Mutations in a minibinder against a bacterial sensory transduction regulator

The target is a sensory transduction regulator, or possibly one domain of it, from an unclassified Pelagibacteraceae bacterium.

Target sequence: MSKKSIDSSPISHLEDIFNVKQEGTSSHSGEISLLTEIHDQKVIMDFQWIKDLKVLITSFSIDNYEYSFLTHHINKINNNLVIGTLKQNTNNKIVYKHSLPISGHASSEDIRLYLENILSEFNHLVSVLLKSDKIIQQSHNLINQKIVGHA

Starting binder sequence: MKMSEEEFVKVSEIIKNSKSPEEVAEELAKKLGGASPEELRLAVALLFNVDDPEEVKRLWKELQQ

The predicted pose of the binder on its target:
């Protein structure tokens, strides 16, 4: 009797979904860290399989992004999220986190679909953060031009 | 937050009435040029997708804590 999905952790499905052959740890180690790019930003995707709970912990962050302006206001942003939650891991490091329960019968396609929803919310969050950064930088540049121009 | 309720509501109105991020930046520079860049950054991030004026006021009140 074949036990396809029960005998392999969802980590092996992640390697197939993202077509990763040499960057990850073993699927049996229960963890993998992948790099991708969203809106021209490096994004770190961390996955941890909690076997006893049948839960895949997903943790996404923007590499080298300065989060200091959000540190005390994470809860306000979380009120606008439907799927995941922002958490502070270290000083100036904020992680988008979601715990995904995985059925023992889940296929690679099922896992891919779940991930698409999570990634869609994270993509939107990244878009909002980057747009706000651009807007404020442009506003600041215009203010500086006015100050210099008054001389 | 040191930004006044009037200023916070104005950020919301600017985002809502502008056609592009560039126009938002121009209006913020014109109308809120004295506000802290860090406070504007937070306000823009929180208000970018907020359509309800009552939610805008509620968010401002929460930021005063």
């Amino acid at each position: 009797m074949s036990k396809k999905s029960i005998d392999s952790s969802p980590i092996s499905h992640l390697e197939d979904i993202f077509n990763v052959k040499q960057e990850g740890t073993s699927s049996h180690s229960g963890e993998i860290s992948l790099l991708t790019e969203i809106h021209d930003q490096k994004v770190i995707m961390d996955f941890q399989w909690i076997k006893d709970l049948k839960v895949l912990i997903t943790s996404f962050s923007i590499d080298n992004y300065e989060y200091s302006f959000l540190t005390h206001h994470i809860n306000k942003i979380n009120n606008n999220l439907v799927i995941g939650t922002l958490k502070q891991n270290t000083n100036n490091k904020i992680v988008y986190k979601h715990s995904l329960p995985i059925s023992g019968h889940a296929s690679s396609e099922d896992i891919r679909l779940y991930l698409e929803n999570i990634l869609s919310e994270f993509n939107h969050l990244v878009s909002v953060l980057l747009k706000s950064d651009k807007i404020i930088q442009q506003s600041h540049n215009l203010i500086n031009q006015k100050i210099v121009g008054h001389a | 937050m040191k930004m006044s309720e009037e200023e916070f509501v104005k950020v919301s109105e600017i985002i809502k009435n502008s056609k592009s991020p560039e126009e938002v930046a121009e209006e913020l520079a014109k109308k809120l040029g004295g506000a802290s860049p860090e406070e504007l950054r937070l306000a823009v991030a929180l208000l970018f997708n907020v359509d309800d004026p009552e939610e805008v006021k509620r968010l401002w009140k929460e930021l005063q804590q």

All structures and outcomes here are computational predictions, evaluated at the binding interface, and none is measured.

Trial 1 modifies the binder through p.Val44Gln, replacing a helix 3 valine that rests against target Ser132. Predicted affinity falls sharply, and the starting design remains the incumbent, the best design so far. No reliable binding pose emerges, perhaps because the longer, polar glutamine fits poorly in a space suited to a compact nonpolar group.

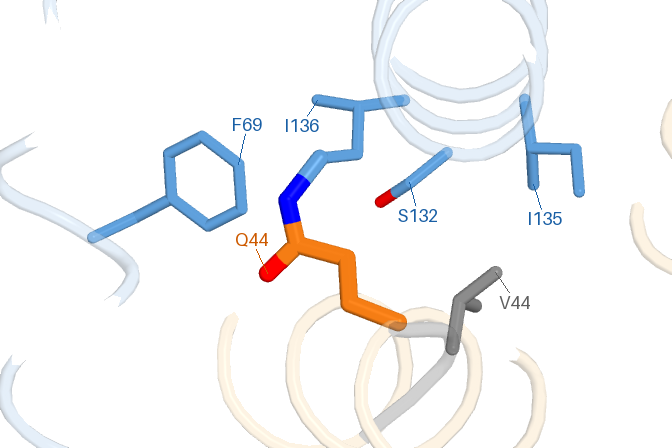
The site of p.Val44Gln is shown with target Phe69, Ser132, Ile135 and Ile136, with the old side chain gray, the new one orange and target residues blue. Only one of the repeated predictions is pictured each time, with dashes for its possible hydrogen bonds; only those that persist from model to model count as bonds in the text.

Trial 2 combines p.Glu26Asp, p.Pro37Lys and p.Glu62Tyr. Binder Glu26 lies against target Leu142, while Pro37 grazes target Ile136 and His140, and Glu62 grazes target Lys76 and Asn79. Predicted binding deteriorates greatly versus the incumbent. The variant cannot be placed on the target with confidence, and no single mutation can be blamed.

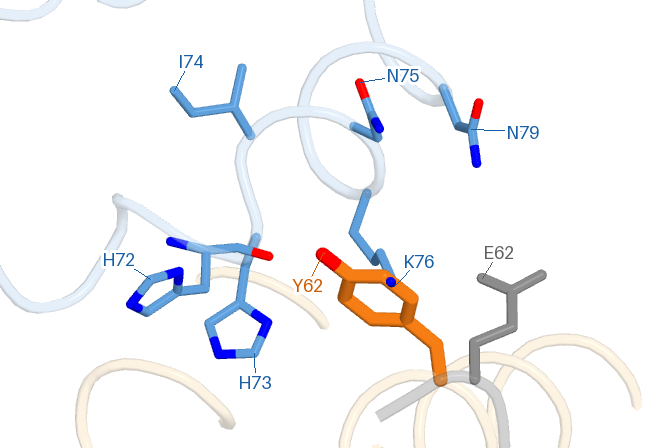
The p.Glu62Tyr mutation is overlaid on the earlier pose, near target His73, Lys76 and Asn79.

Trial 3 tests p.Leu40Val, at a helix 3 leucine that only brushes target Ile136. If this mutation is introduced, binding is expected to weaken severely. The complex no longer has a dependable pose. So faint a contact does not explain the loss, although valine's branching near the backbone may destabilize the helix.

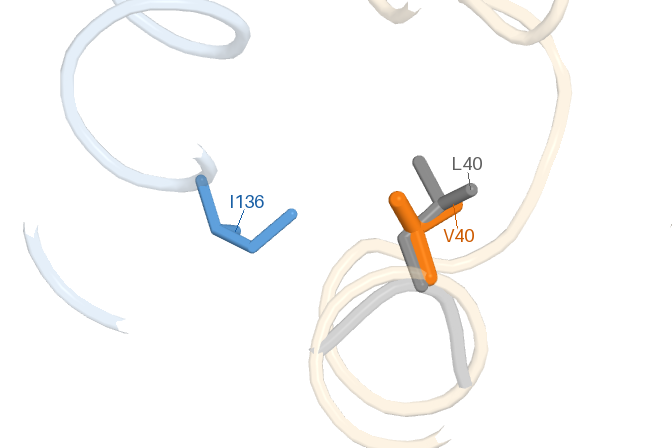
The p.Leu40Val variant is laid onto the earlier pose beside target Ile136.

Trial 4 makes p.Glu26His, p.Arg41Leu and p.Leu59Tyr. Binder Glu26 and Leu59 contact target Leu142 and Lys76, respectively, while Arg41 lies against target Phe69 and Ile136 and forms a salt bridge with Asp133. The combination greatly weakens predicted binding and leaves the pose uncertain. Removing the positive charge that pairs with Asp133 is a plausible cause, but it is not isolated.

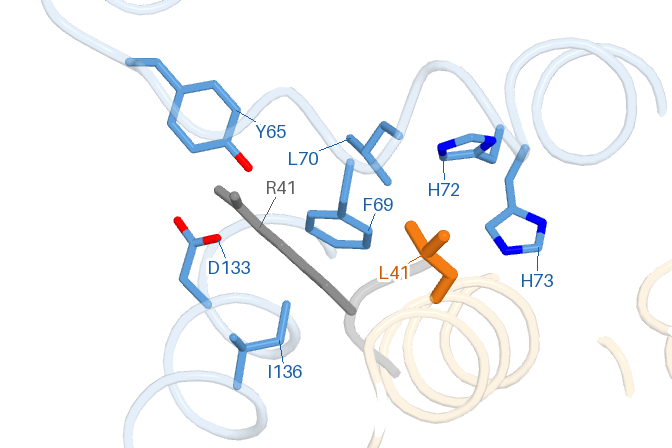
The site of p.Arg41Leu appears among target residues including Phe69, Asp133 and Ile136.

Trial 5 groups p.Ala29Leu, p.Phe48Tyr and p.Glu62Phe. Binder Ala29 touches target Ser139 and Leu142, with a backbone hydrogen bond to the serine. Binder Phe48 meets target Val128 and Lys131, and Glu62 skims target Lys76 and Asn79. Were the binder to take on all three, the predicted result would be a loss of binding. Leu29 contacts target Leu142 and Ile143 but leaves Ser139, Tyr48 hydrogen bonds to Lys131 but leaves Val128, and Phe62 settles against Lys76 and Asn79. Binder Leu46 also parts from Lys76. The lost packing may outweigh the gains, which include backbone hydrogen bonds elsewhere.

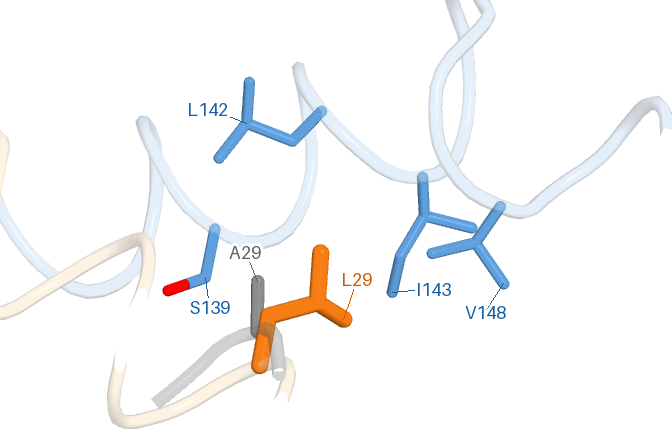
The p.Ala29Leu mutation is drawn with target Ser139, Leu142, Ile143 and Val148.

Trial 6 introduces p.Ala25Glu in helix 2, where the alanine nestles among target Ile135, Gln138 and Ser139. Against the incumbent, the computed outcome is far worse. No credible pose remains, suggesting that the helices approach too closely here to admit a larger, charged side chain.

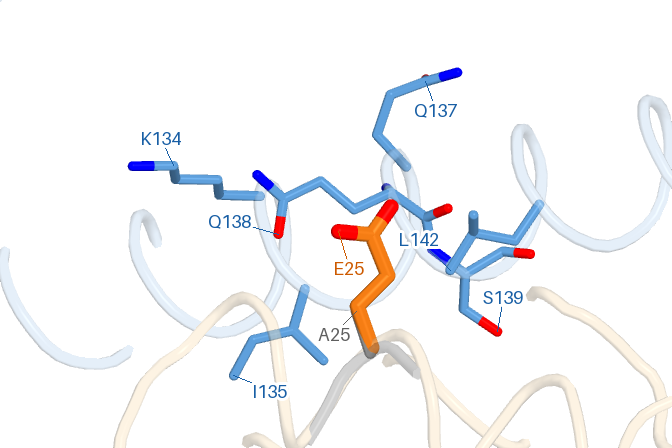
The p.Ala25Glu variant is superimposed on the earlier pose, near target Ile135, Gln138 and Ser139.

Trial 7 alters helix 3 through p.Phe48Leu, replacing the ring that meets target Val128 and Lys131. Predicted affinity rises, and the variant becomes the incumbent. Leu48 keeps both contacts, while binder Glu38 now reaches target Phe69 and Arg41 gains a backbone hydrogen bond with target Ser132. A smaller hydrophobic side chain may let the whole helix seat more closely.

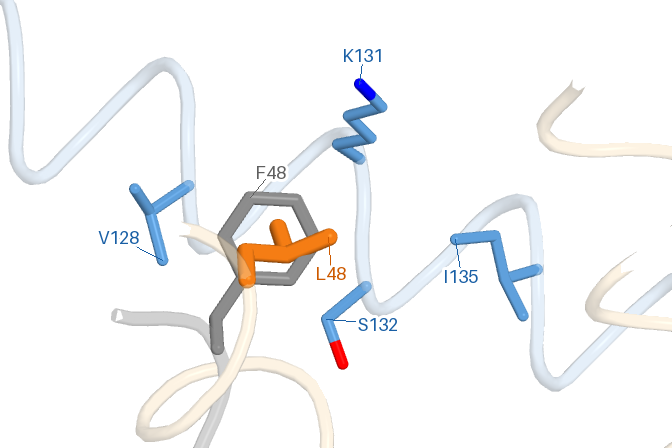
The site of p.Phe48Leu is shown with target Val128, Lys131, Ser132 and Ile135.

Trial 8 makes p.Leu63Met in helix 4, where the incumbent's leucine leans on target Lys76. Modelled binding improves over the incumbent, and the mutation is carried forward. Met63 contacts both target His73 and Lys76 and makes a backbone hydrogen bond with the latter. Binder Arg58 and Glu62 gain hydrogen bonds to target Asn80, although Asn49 loses its bond to target His124. The flexible, unbranched methionine probably adapts better to this surface.

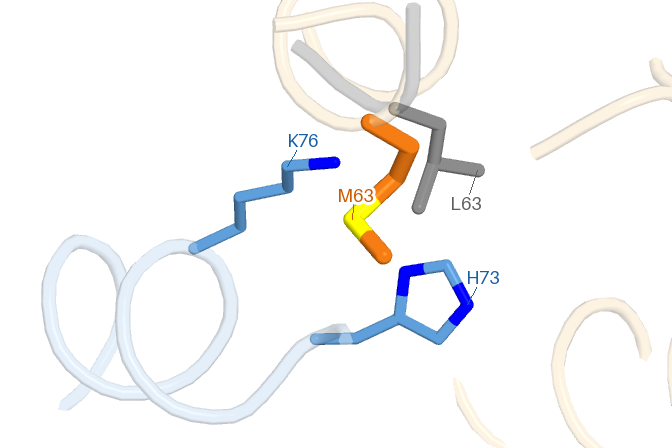
The p.Leu63Met mutation appears beside target His73 and Lys76.

Trial 9 tests p.Glu22Asn, at a helix 2 glutamate in marginal contact with target Gln138. If it is introduced, binding is predicted to weaken greatly. Asn22 hydrogen bonds to Gln138, but binder Glu62 loses its bond to target Asn80 and Met63 leaves target His73. The local gain may come at the expense of helix 4, though these contacts hardly explain the size of the drop.

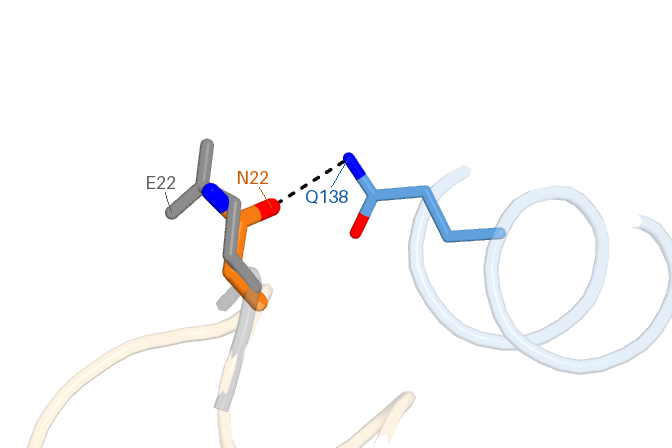
The site of p.Glu22Asn is drawn with target Gln138.

Trial 10 introduces p.Ala45Arg in helix 3, where the alanine lightly touches target Val128, Leu129 and Ser132. The mutation severely weakens predicted binding, and no trustworthy pose is found. Light contact need not mean spare room, and a long, charged side chain probably cannot fit against this largely nonpolar patch.

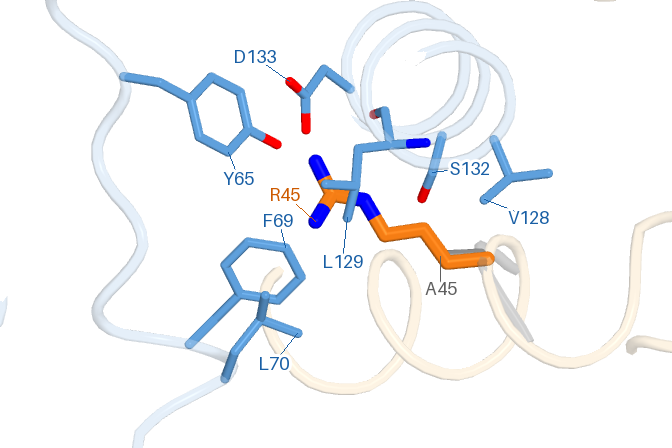
The p.Ala45Arg variant is laid onto the earlier pose, near target Val128, Leu129 and Ser132.

Trial 11 makes p.Met1Ile at the binder's amino terminus, where the methionine grazes target His73. Were the binder to adopt it, the expected result would be weaker binding. Ile1 has no persistent target contact. Its shorter reach may matter, but the original contact is too slight to support a firm explanation.

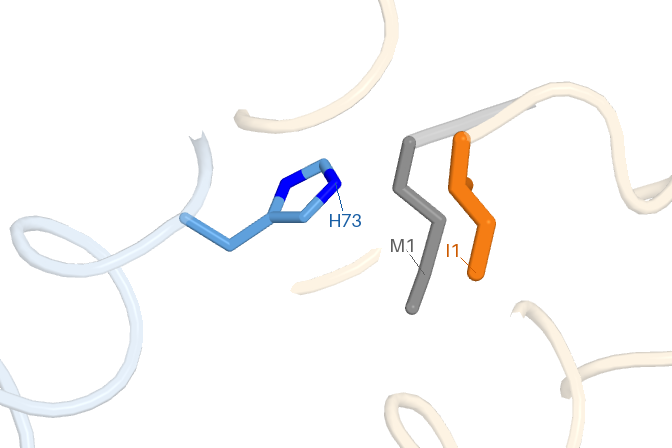
The p.Met1Ile mutation is shown with target His73.

Trial 12 combines p.Pro21Asp, p.Lys30Leu and p.Asn49Tyr. Binder Pro21 rests on target Ile135, Lys30 has no lasting target contact, and Asn49 brushes target His124 and Val128. Against the incumbent, the computed outcome is better, and all three are retained. Asp21 keeps the Ile135 contact and adds packing and a salt bridge with target Lys131, while Leu30 just reaches target Lys146. Tyr49 spreads across target Asn80, Leu81, His124, Leu125 and Val128, with a backbone hydrogen bond to His124. Binder Glu38 gains hydrogen bonds to target His72 and His73, although Met63 loses its packing and Glu62 a bond to target Asn79. The aromatic packing and new charge pair are likely contributors, but neither is tested alone.

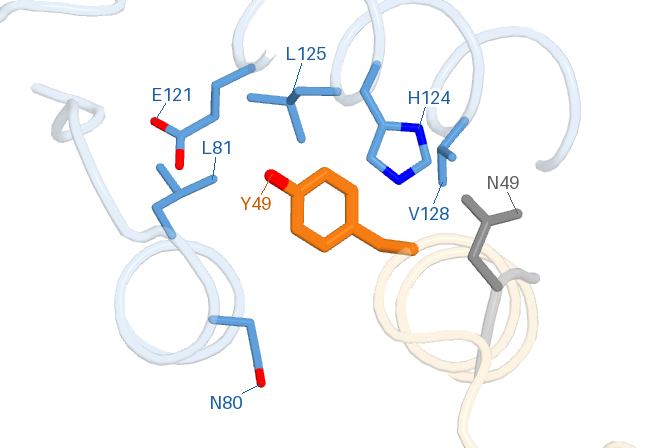
The site of p.Asn49Tyr is shown with the old binder laid onto the new pose, near target Asn80, Leu81, His124, Leu125 and Val128.

Trial 13 changes the binder through p.Ala25Phe, again replacing the alanine set among target Ile135, Gln138 and Ser139. Predicted affinity falls steeply, and the pose becomes unreliable. Since both a charged and an aromatic replacement fare badly, size is the likelier constraint here than polarity.

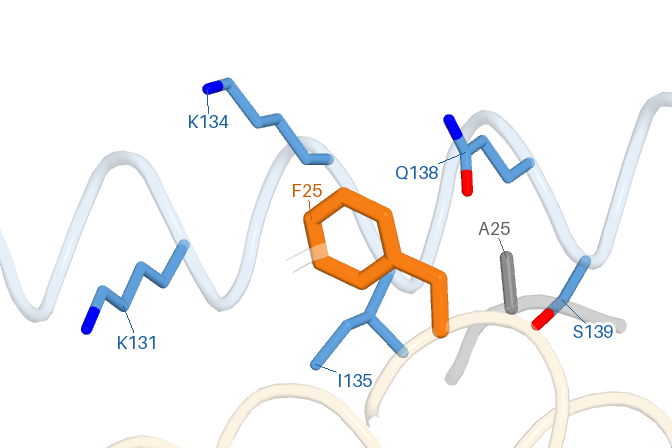
The p.Ala25Phe mutation appears among target residues including Ile135, Gln138 and Ser139.

Trial 14 places p.Arg41Tyr, p.Ala45Met and p.Leu46Lys in helix 3. Binder Arg41 now contacts target Phe69, Ser132, Asp133 and Ile136, with the Asp133 salt bridge and hydrogen bonds to Tyr65 and Ser132. Binder Ala45 has a backbone hydrogen bond with Ser132, and Leu46 skims target Lys76 and Asn80. Modelled binding deteriorates sharply versus the incumbent. Tyr41 keeps the packing but none of the polar bonds, Met45 adds contact with target Ile77 and Val128, and Lys46 bonds to Asn80. The added contacts may be unable to replace the arginine's network, although crowding at binder position 45 could also contribute.

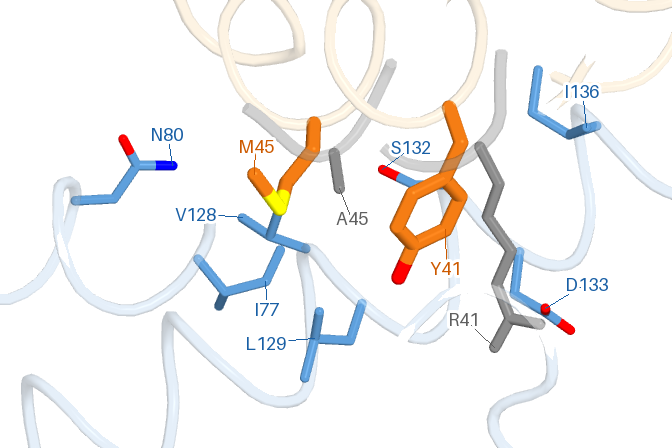
The p.Arg41Tyr and p.Ala45Met mutations are drawn near target Ile77, Val128, Ser132, Asp133 and Ile136.

Trial 15 tests p.Leu48Arg, at the leucine lying against target Val128 and Lys131. If it is introduced, binding is expected to weaken greatly. Arg48 preserves both contacts but brings a positive charge close to Lys131, and binder Glu38 loses its bonds to target His72 and His73. Repulsion is a likely cause and, together with leucine's advantage over phenylalanine, suggests a preference for a medium-sized nonpolar residue.

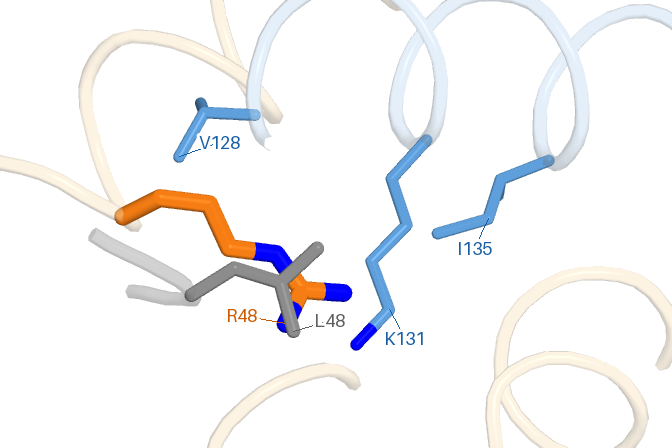
The site of p.Leu48Arg is shown with target Val128, Lys131 and Ile135.

Trial 16 groups p.Leu40Phe, p.Leu42Ala and p.Tyr49Phe. Binder Leu40 touches target Ile136, Leu42 meets target Phe69, His73 and Lys76, and Tyr49 covers the patch around target His124. Together the mutations severely weaken predicted binding. Both phenylalanines maintain their predecessors' packing, but Phe49 lacks the hydrogen bond with His124, Ala42 scarcely reaches the target, and binder Glu38 loses its histidine bonds. A cavity at binder position 42 and the missing polar contacts could each play a part.

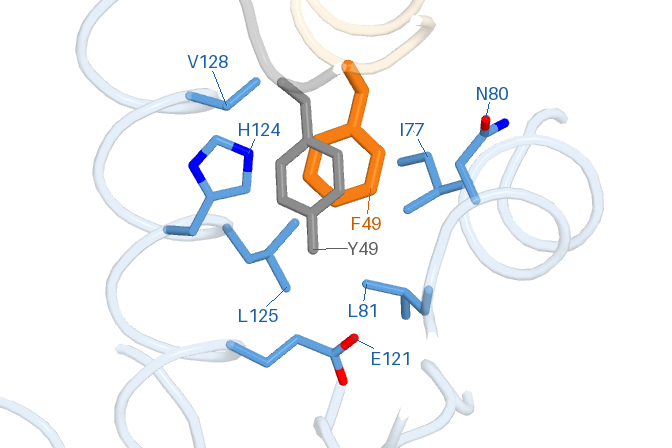
The p.Tyr49Phe mutation appears near target Ile77, Asn80, Leu81, His124, Leu125 and Val128.

Trial 17 makes p.Glu26Asp alone, shortening the helix 2 glutamate that lies on target Leu142. Against the incumbent, the computed outcome is about the same, and the mutation is not retained. Asp26 keeps the contact and the charge, so length seems to matter little. This hints that the other mutations cause the loss in trial 2, although the surrounding sequence differs.

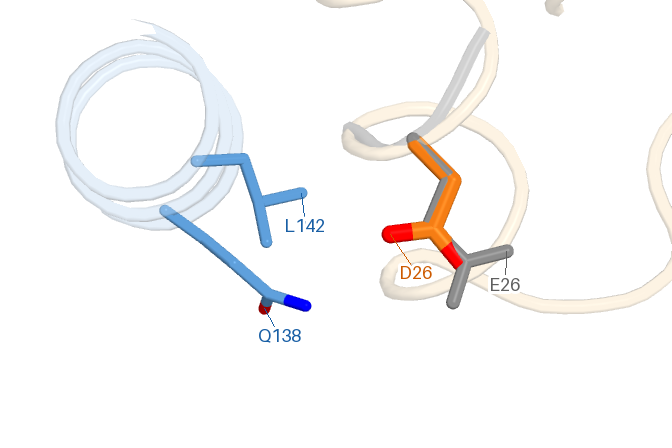
The site of p.Glu26Asp is drawn with target Gln138 and Leu142.

Trial 18 modifies the binder through p.Val24Ile, p.Glu38Trp and p.Arg41Leu. Binder Val24 touches target Ile135, Glu38 engages target Phe69, His72 and His73, and Arg41 holds its network around target Asp133. Predicted affinity falls sharply, with no dependable pose. Replacing two charged, hydrogen-bonding residues with hydrophobic ones probably leaves polar target groups without partners, though the individual effects cannot be separated.

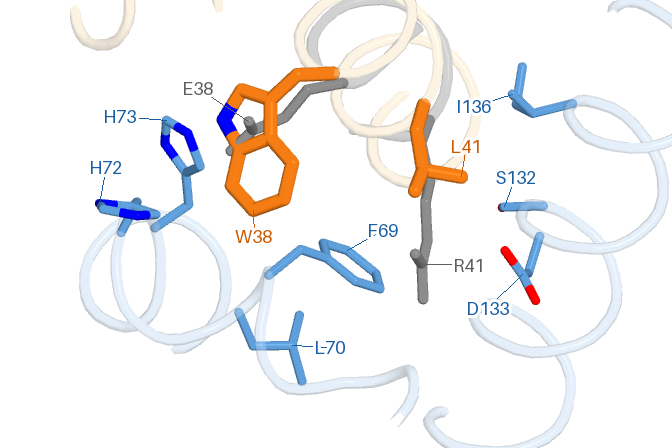
The p.Arg41Leu and p.Glu38Trp mutations are shown near target Phe69, His72, His73 and Asp133.

The best design is the incumbent from trial 12, carrying p.Pro21Asp, p.Lys30Leu, p.Phe48Leu, p.Asn49Tyr and p.Leu63Met. It is predicted to bind far better than the starting design, and its interface is modelled with confidence.

Final binder sequence: MKMSEEEFVKVSEIIKNSKSDEEVAEELALKLGGASPEELRLAVALLLYVDDPEEVKRLWKEMQQ

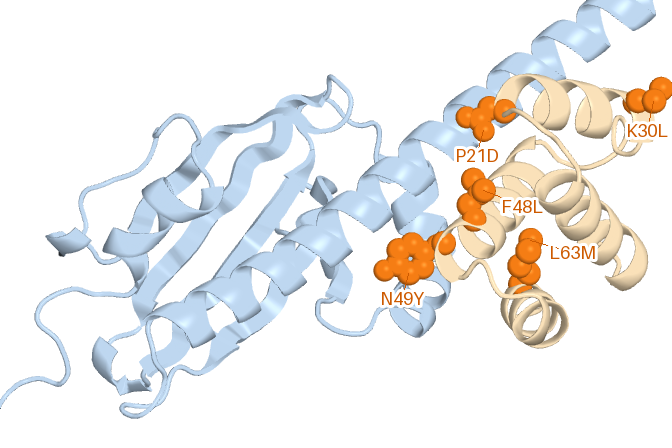
The final complex is shown with the target pale blue, the binder pale orange and side chains that differ from the start as orange spheres.

The predictions favor an interface carried by binder helices 2 and 3. On helix 2, they favor a small alanine at position 25, and the best design pairs Asp21 with target Lys131, while position 26 accepts either acidic residue. On helix 3, they favor compact Val44 and Ala45 near target Ser132, and leucines at 40, 42 and 48. They also favor Glu38 facing target His72 and His73, Arg41 facing target Asp133, and Tyr49 across the patch around target His124, although the evidence for positions 21, 38, 41, 42 and 49 comes only from combined mutations. On helix 4, methionine is preferred to leucine at 63.

The predictions disfavor bulk at binder positions 25 and 45, glutamine at 44, valine at 40, positive charge at 48 and combinations that remove Arg41. They also caution against treating lightly contacting binder residues, such as Met1 and Glu22, as free to change.